Fitting a helical minibinder to an ArnR1-like winged helix protein

The chemical problem at this site was how to cover a broad, uneven surface of mixed polarity. The target, an ArnR1-like winged helix-turn-helix domain-containing protein from Candidatus Woesearchaeota, presented aliphatic and aromatic side chains on several helices, with charged residues and a short loop alongside. Burying nonpolar surface generally helps association, but the shapes have to match, and polar groups that lose their water need new partners.

The target sequence: MKLTLVQQLMLFSLGQYYEMLNQPLVETPLRLQTSKITFIELLLKAKILSKHERAIYKNLEDLEKKKLIAYENRMIRLTDLGLKELQRIRKEISQFNEIAIQFQRMEKPKRKLQTTLG

The starting binder, 91 residues long: DKEKKKEEFLKAMVKEFSKRMKISKELEKEIFENFMKAKTFSEVRDYADKLAKELKLSEKEQLYLLVFVIKFIFFLIALGKDVEKFLKELQ

Predicted complex (target, then binder):
Amino acid sequence: MKLTLVQQLMLFSLGQYYEMLNQPLVETPLRLQTSKITFIELLLKAKILSKHERAIYKNLEDLEKKKLIAYENRMIRLTDLGLKELQRIRKEISQFNEIAIQFQRMEKPKRKLQTTLG
Amino acid sequence: DKEKKKEEFLKAMVKEFSKRMKISKELEKEIFENFMKAKTFSEVRDYADKLAKELKLSEKEQLYLLVFVIKFIFFLIALGKDVEKFLKELQ
Repeated sequence: MKLTLVQQLMLFSLGQYYEMLNQPLVETPLRLQTSKITFIELLLKAKILSKHERAIYKNLEDLEKKKLIAYENRMIRLTDLGLKELQRIRKEISQFNEIAIQFQRMEKPKRKLQTTLG
Repeated sequence: DKEKKKEEFLKAMVKEFSKRMKISKELEKEIFENFMKAKTFSEVRDYADKLAKELKLSEKEQLYLLVFVIKFIFFLIALGKDVEKFLKELQ
């Protein structure tokens, strides 16, 4: 499947957003937790894609046409195909991804190891 | 403590970017310092765009840089206030 740079970054950002919400991509889809509008506002305000709003909507439409994302009741989620494509992107950039994962684990001390003590 | 965690994250990420892109240690330091001093998401992204232009990065190299930038932005969001509060401020 052929994705533009913007489309690849958009998929990657959606994956990062799910992980930020502590909703692992390998479990039951997060269909109720990710608002389309909130995700678009995140992309705009954090300057993630350097695109104006209209371009963001068009690229999301393209991802939906490619069946990489789906909408249900104004919520956005990754499809099985979308998750596979996201994993391909992550593999291509594995060095940066592995470094960031290590620091995310260090930045959130494992208080779950001490579930009662923190 | 948050500033030290930000510094450690950035140092590791910029070092890996520098190694992959085969840039000098002097430029590596400059990149680290510019991302460290950025105070807004716009400043982070603007510097990334400037860097891509100055280094004449290919599309694949831009993917690597911008993935790093995305991870840095999400790291900063996680370091800051409650994620839920940040999302409310977006709206």

All structures here were computed, and every verdict on binding came from a prediction about the interface, with nothing measured.

At the start, the binder's fourth helix lay across target residues including L5, L9, F12, I48 and I93. Its third helix met the target's loop around K47, and its fifth reached the target's M20 and L42. In each round, a script made one substitution in the best design so far, called the template, and the variant was compared with that template.

Round 1 changed F to P at position 41, in the binder's third helix, where phenylalanine rested against the target's A46. The variant was predicted to bind more tightly and became the template. Proline still touched A46, but the binder shifted. Its R45 gained a hydrogen bond to the backbone of target L49, its D46 formed a salt bridge with target K47, and its R20 left target F96. The smaller, rigid residue may have let this helix settle better against the loop.

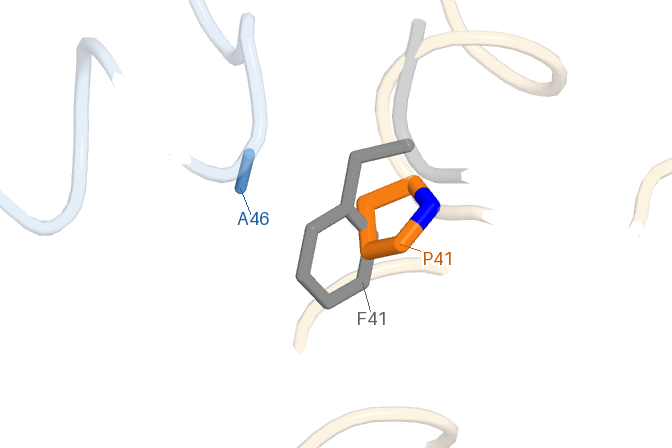
F to P at position 41 beside target A46, with the old binder laid onto the new pose, the old side chain gray, the new one orange and target residues blue. Only one of the repeated predictions is pictured each time, with dashes for its possible hydrogen bonds; the discussion ignores those that don't recur across predictions.

Round 2 tried E to V at position 16, in the first helix, where glutamate had no steady contact with the target. The substitution was predicted to be neutral, and the template stayed. Valine did reach the target's Q95, F96 and I99, so added contacts alone did not guarantee a gain.

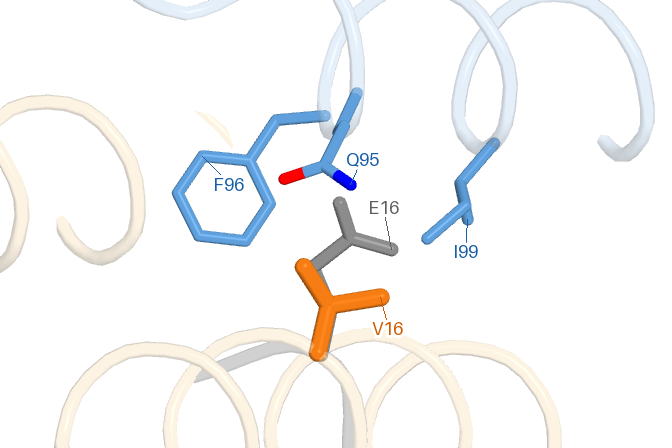
E to V at position 16 near target Q95, F96 and I99, with the old binder laid onto the new pose.

In round 3 the substitution was Y to R at position 64, a fourth-helix tyrosine lying against the target's I93 and F96. It was predicted to be severely deleterious and was dropped. No reliable placement of the binder emerged, so there were no new contacts to read. Putting a charge in place of a ring on this nonpolar patch was a plausible cause.

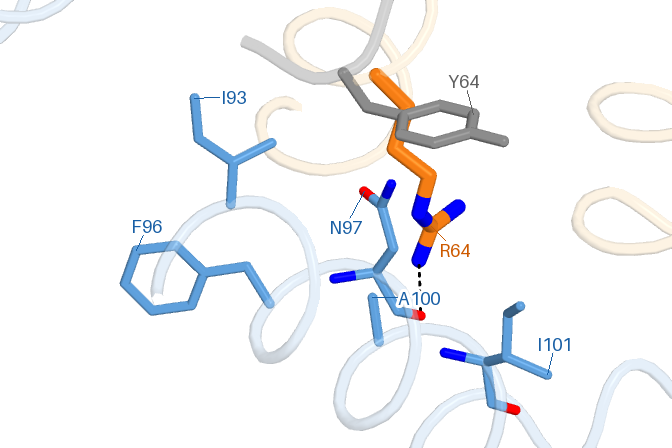
Y to R at position 64, with target I93, F96 and their neighbors.

Round 4 changed K to L at position 71, also in the fourth helix, where lysine touched the target's F12. Binding was predicted to be tighter, and this variant, carrying P41 and L71, became the template. Leucine kept F12 and added target Q16, F96 and A100. Elsewhere, binder M13, R20 and K60 picked up target A100, F96 and E92, respectively, while binder D46 packed less against target K47. Leucine probably filled a largely nonpolar space without the cost of burying a charge.

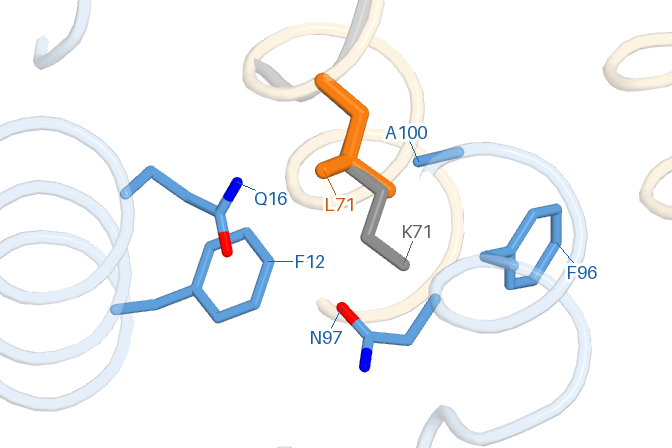
K to L at position 71 among target F12, Q16, F96 and A100, with the old binder laid onto the new pose.

Next door, round 5 tested I to W at position 70, whose isoleucine sat among the target's L9, F12 and I48. The variant was predicted to bind far more weakly and was discarded. Tryptophan touched F12, S13, Q16 and I48 and even hydrogen-bonded to S13, but it lost L9, and binder F74 came away from target Q16 and Y17. The indole seemed too bulky for the space, gaining contacts at a neighbor's expense.

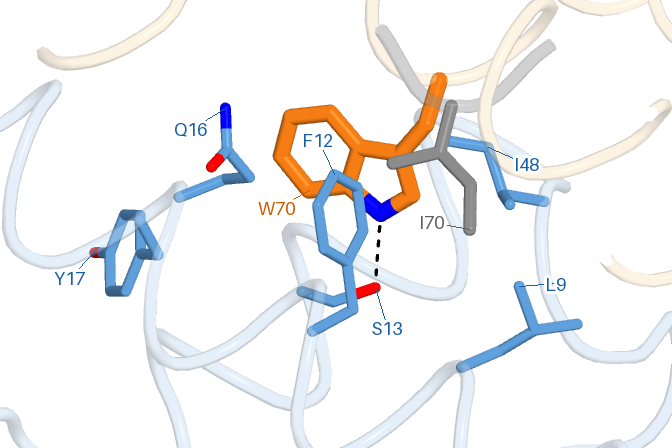
I to W at position 70, with target L9, F12, S13, Q16, Y17 and I48.

Round 6 made Y to W at position 64, replacing the ring that met target I93 and F96. Predicted binding was about the same, so tyrosine stayed. Tryptophan held F96 but not I93, and binder K60 lost its packing with target E92. Set beside the arginine result, this suggested that an uncharged aromatic face mattered more than its exact outline.

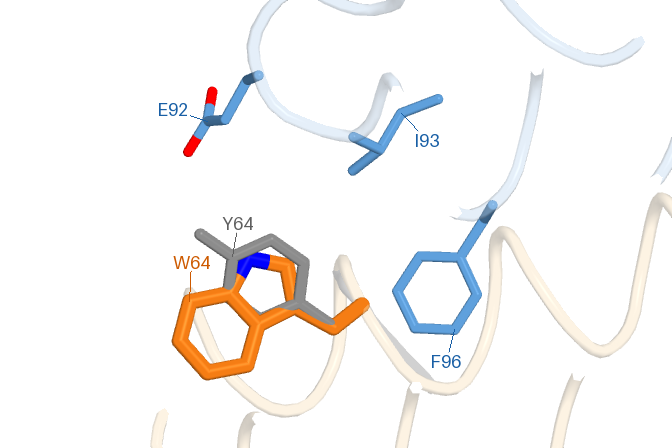
Y to W at position 64, with target E92, I93 and F96.

Round 7 swapped I to L at position 73, a fourth-helix residue that only grazed the target's A46 and I48. This was predicted to be neutral and was not kept. Leucine settled against I48, but moving a branch on so peripheral a side chain apparently made little difference.

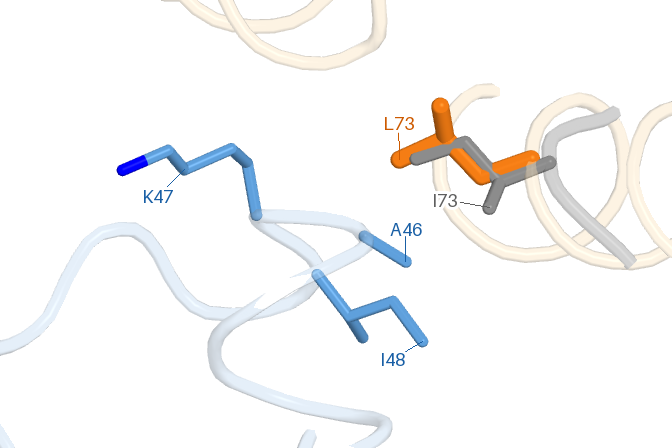
I to L at position 73, with target A46, K47 and I48.

In the first helix, round 8 changed F to L at position 9, where the ring contacted the target's A100 and F103. The variant was predicted to bind more weakly, and phenylalanine stayed. Leucine reached only F103, and binder M13 lost target I99 and A100, although small contacts appeared elsewhere. The large ring probably helped seat this part of the helix.

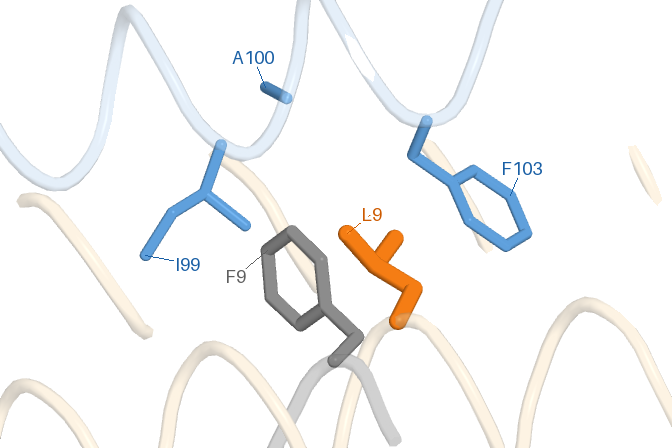
F to L at position 9, with target I99, A100 and F103.

Round 9 tried K at another first-helix site, changing F to K at position 17, which had leaned on the target's F96. The substitution was predicted to be deleterious and was rejected. Lysine still touched F96, but binder F68 no longer did. A charge may have disturbed the nonpolar cluster around that target ring.

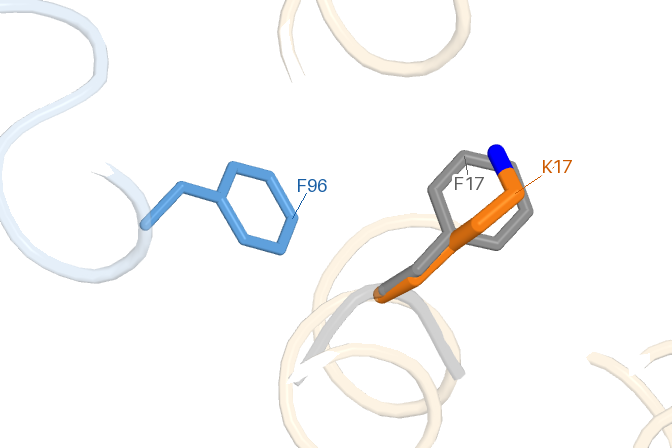
F to K at position 17, beside target F96.

Round 10 put F to R at position 17, replacing the same partner of target F96. Weaker binding was predicted, and the template was unchanged. Arginine also kept the contact while binder F68 lost it. Two differently shaped cations giving the same pattern pointed toward charge as the trouble.

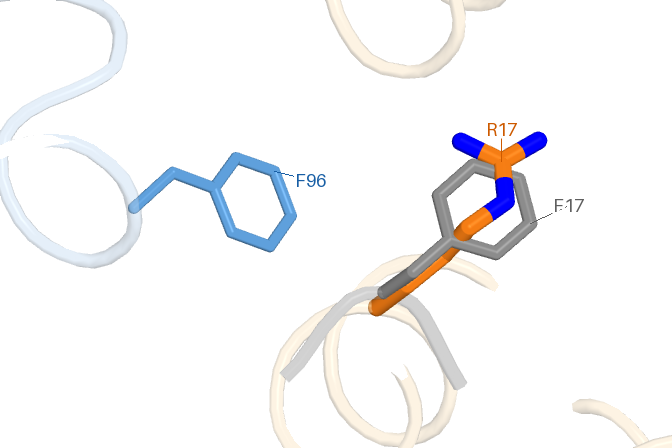
F to R at position 17, beside target F96.

Round 11 moved to the fifth helix with L to V at position 87, where leucine met the target's Y17, M20 and L21. The predicted effect was neutral, and leucine was retained. Valine only brushed those residues and target T38, which suggested that close packing here contributed little.

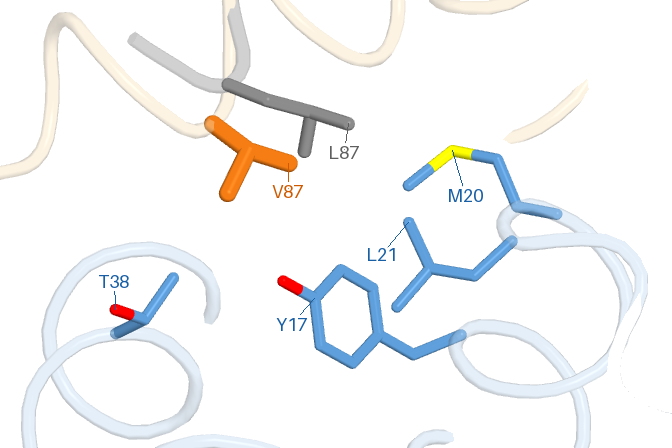
L to V at position 87, with target Y17, M20, L21 and T38.

Round 12 changed I to T at position 70, the residue between target L9, F12 and I48. This variant was predicted to bind more weakly and was set aside. Threonine kept F12 and I48 but, like tryptophan, lost L9. It has isoleucine's branching with less bulk and a hydroxyl, so the pocket appeared to need a nonpolar side chain of closely matched size.

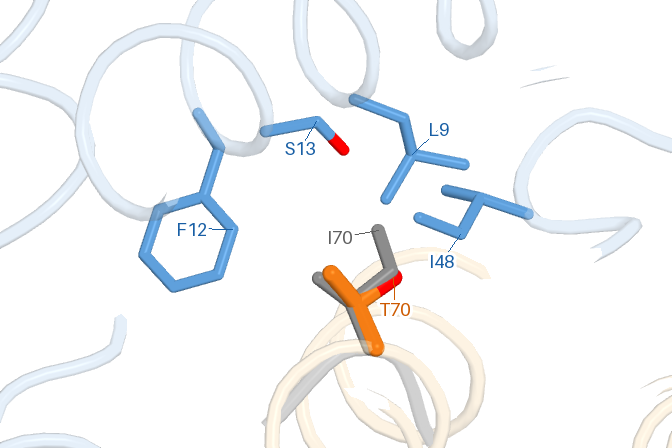
I to T at position 70, with target L9, F12, S13 and I48.

For round 13, F to V at position 9 replaced the ring lying on target A100 and F103. Binding was predicted to be much weaker, and the change was dropped. Valine touched only F103. Binder M13 again lost target I99 and A100, and binder E16, which touched target I99 in this template, lost it too. The penalty grew from leucine to valine, consistent with a need for bulk and reach.

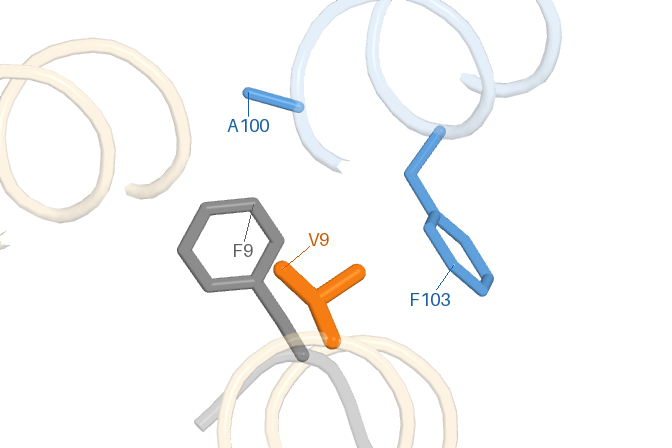
F to V at position 9, with target A100 and F103.

Round 14 made L to V at position 63, a fourth-helix leucine in contact with the target's L5. It was predicted to be deleterious, so leucine stayed. Valine still met L5, but binder K60 lost both its packing and its salt bridge with target E92. The shorter side chain, less favorable in a helix, may have altered how this stretch sat.

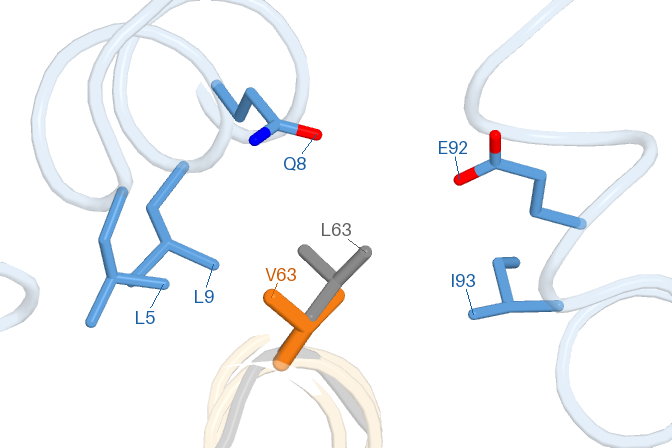
L to V at position 63, with target L5, Q8, L9, E92 and I93.

Round 15 tested R to M at position 45, in the third helix. Arginine hydrogen-bonded to the backbone of target I48 and L49 and lay against L49 and S50. The variant was predicted to bind far more weakly and was discarded. Its position on the target could not be modelled with confidence. Methionine is long and flexible too, but its side chain donates no hydrogen bonds, so the arginine had probably anchored the binder to the loop.

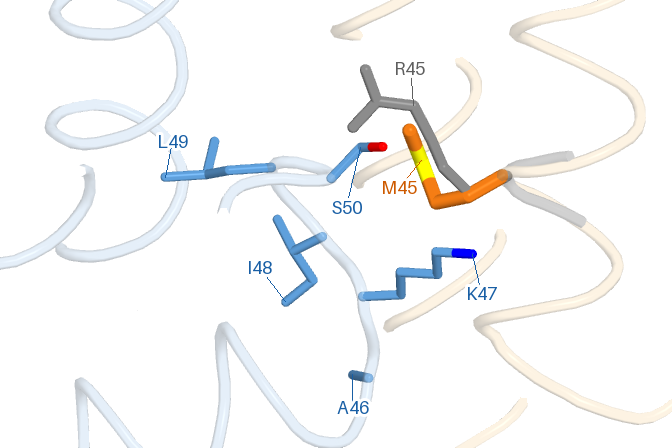
R to M at position 45 by target residues A46 to S50, with the variant laid onto the earlier design's pose.

Round 16 changed F to Y at position 17, adding a hydroxyl to the ring beside target F96. Predicted binding was essentially unchanged, as was the template. Tyrosine kept F96, and although binder K60 slipped from target E92, binder F68 held its contact. An uncharged ring seemed to preserve the cluster.

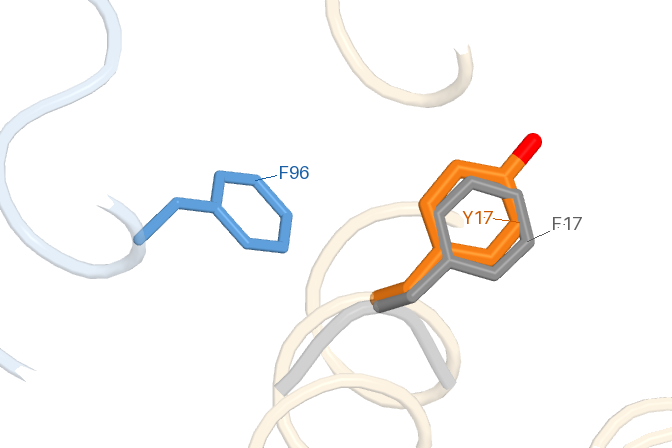
F to Y at position 17, beside target F96.

Round 17 tried F to M at position 17, removing the ring that faced target F96. The substitution was predicted to be neutral and was not adopted. Methionine touched F96, while binder A12 gained target I99 and binder E59 lost target L5. Taken together, the variants here suggested that a sizeable, uncharged side chain sufficed, aromatic or not.

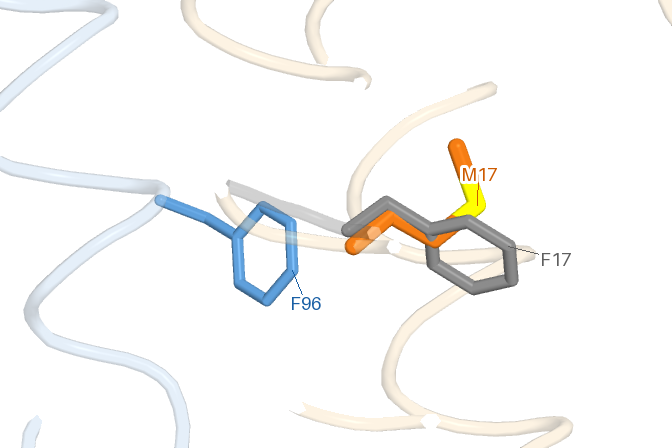
F to M at position 17, beside target F96.

In round 18, L to S at position 87 replaced the leucine touching target Y17, M20 and L21. The variant was predicted to bind about as well as the template, which stayed. Serine made no lasting target contact, and binder K60 lost its packing with target E92. As with valine, the leucine's contacts appeared dispensable.

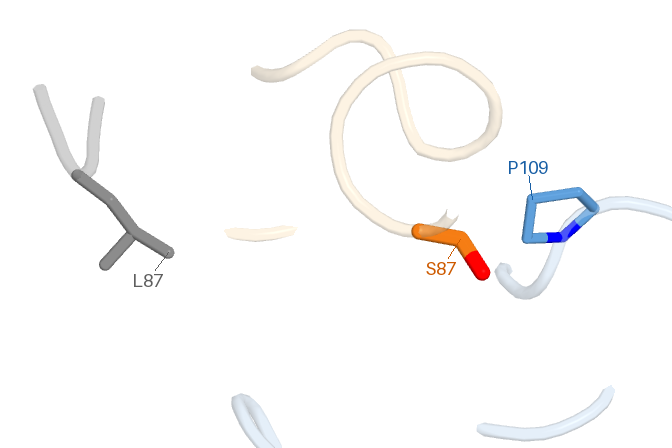
L to S at position 87, with target P109 drawn and the old binder laid onto the new pose.

Round 19 reversed a charge with E to R at position 8, a first-helix glutamate resting on the target's F103. This was predicted to be neutral, and glutamate was kept. Arginine touched F103 as well, so the contact probably depended on the side chain's carbon stem more than its charged tip.

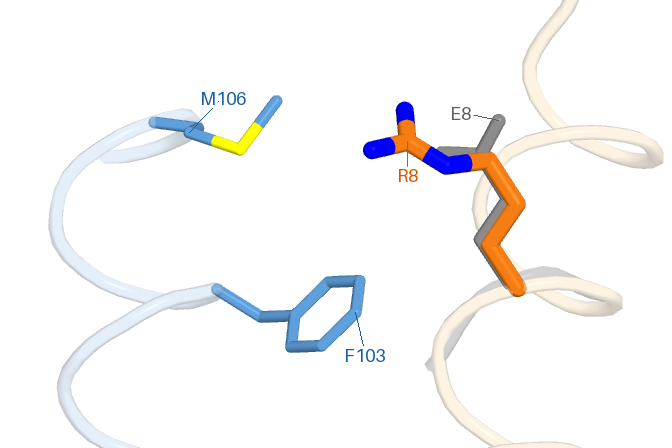
E to R at position 8, with target F103 and M106.

The best design overall came from round 4 and carried F to P at position 41 and K to L at position 71. It was predicted to bind more tightly than the starting binder, with a confidently modelled interface.

Its sequence: DKEKKKEEFLKAMVKEFSKRMKISKELEKEIFENFMKAKTPSEVRDYADKLAKELKLSEKEQLYLLVFVILFIFFLIALGKDVEKFLKELQ

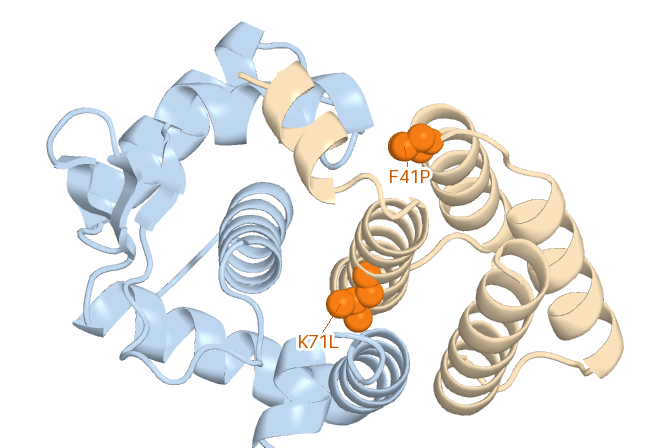
The whole final complex, with the target pale blue, the binder pale orange and the side chains that differ from the start as orange spheres.

For this target, the predictions favored a closely fitted nonpolar center along the binder's fourth helix. That meant leucine at 63 against target L5, an aromatic at 64 against F96, isoleucine at 70 among L9, F12 and I48, and leucine at 71 between F12 and F96. On the binder's first helix, they favored a large ring at 9 against target A100 and F103, and a substantial uncharged residue at 17. At the target's loop, they favored binder R45 bonding to the backbone, with proline at 41 nearby. Binder positions 8, 16, 73 and 87 tolerated the substitutions tried, without gain. The predictions argued for avoiding positive charge at binder positions 17, 64 and 71, smaller side chains at 9 and 63, an oversized or small polar residue at 70, and the loss of hydrogen-bond donors at 45.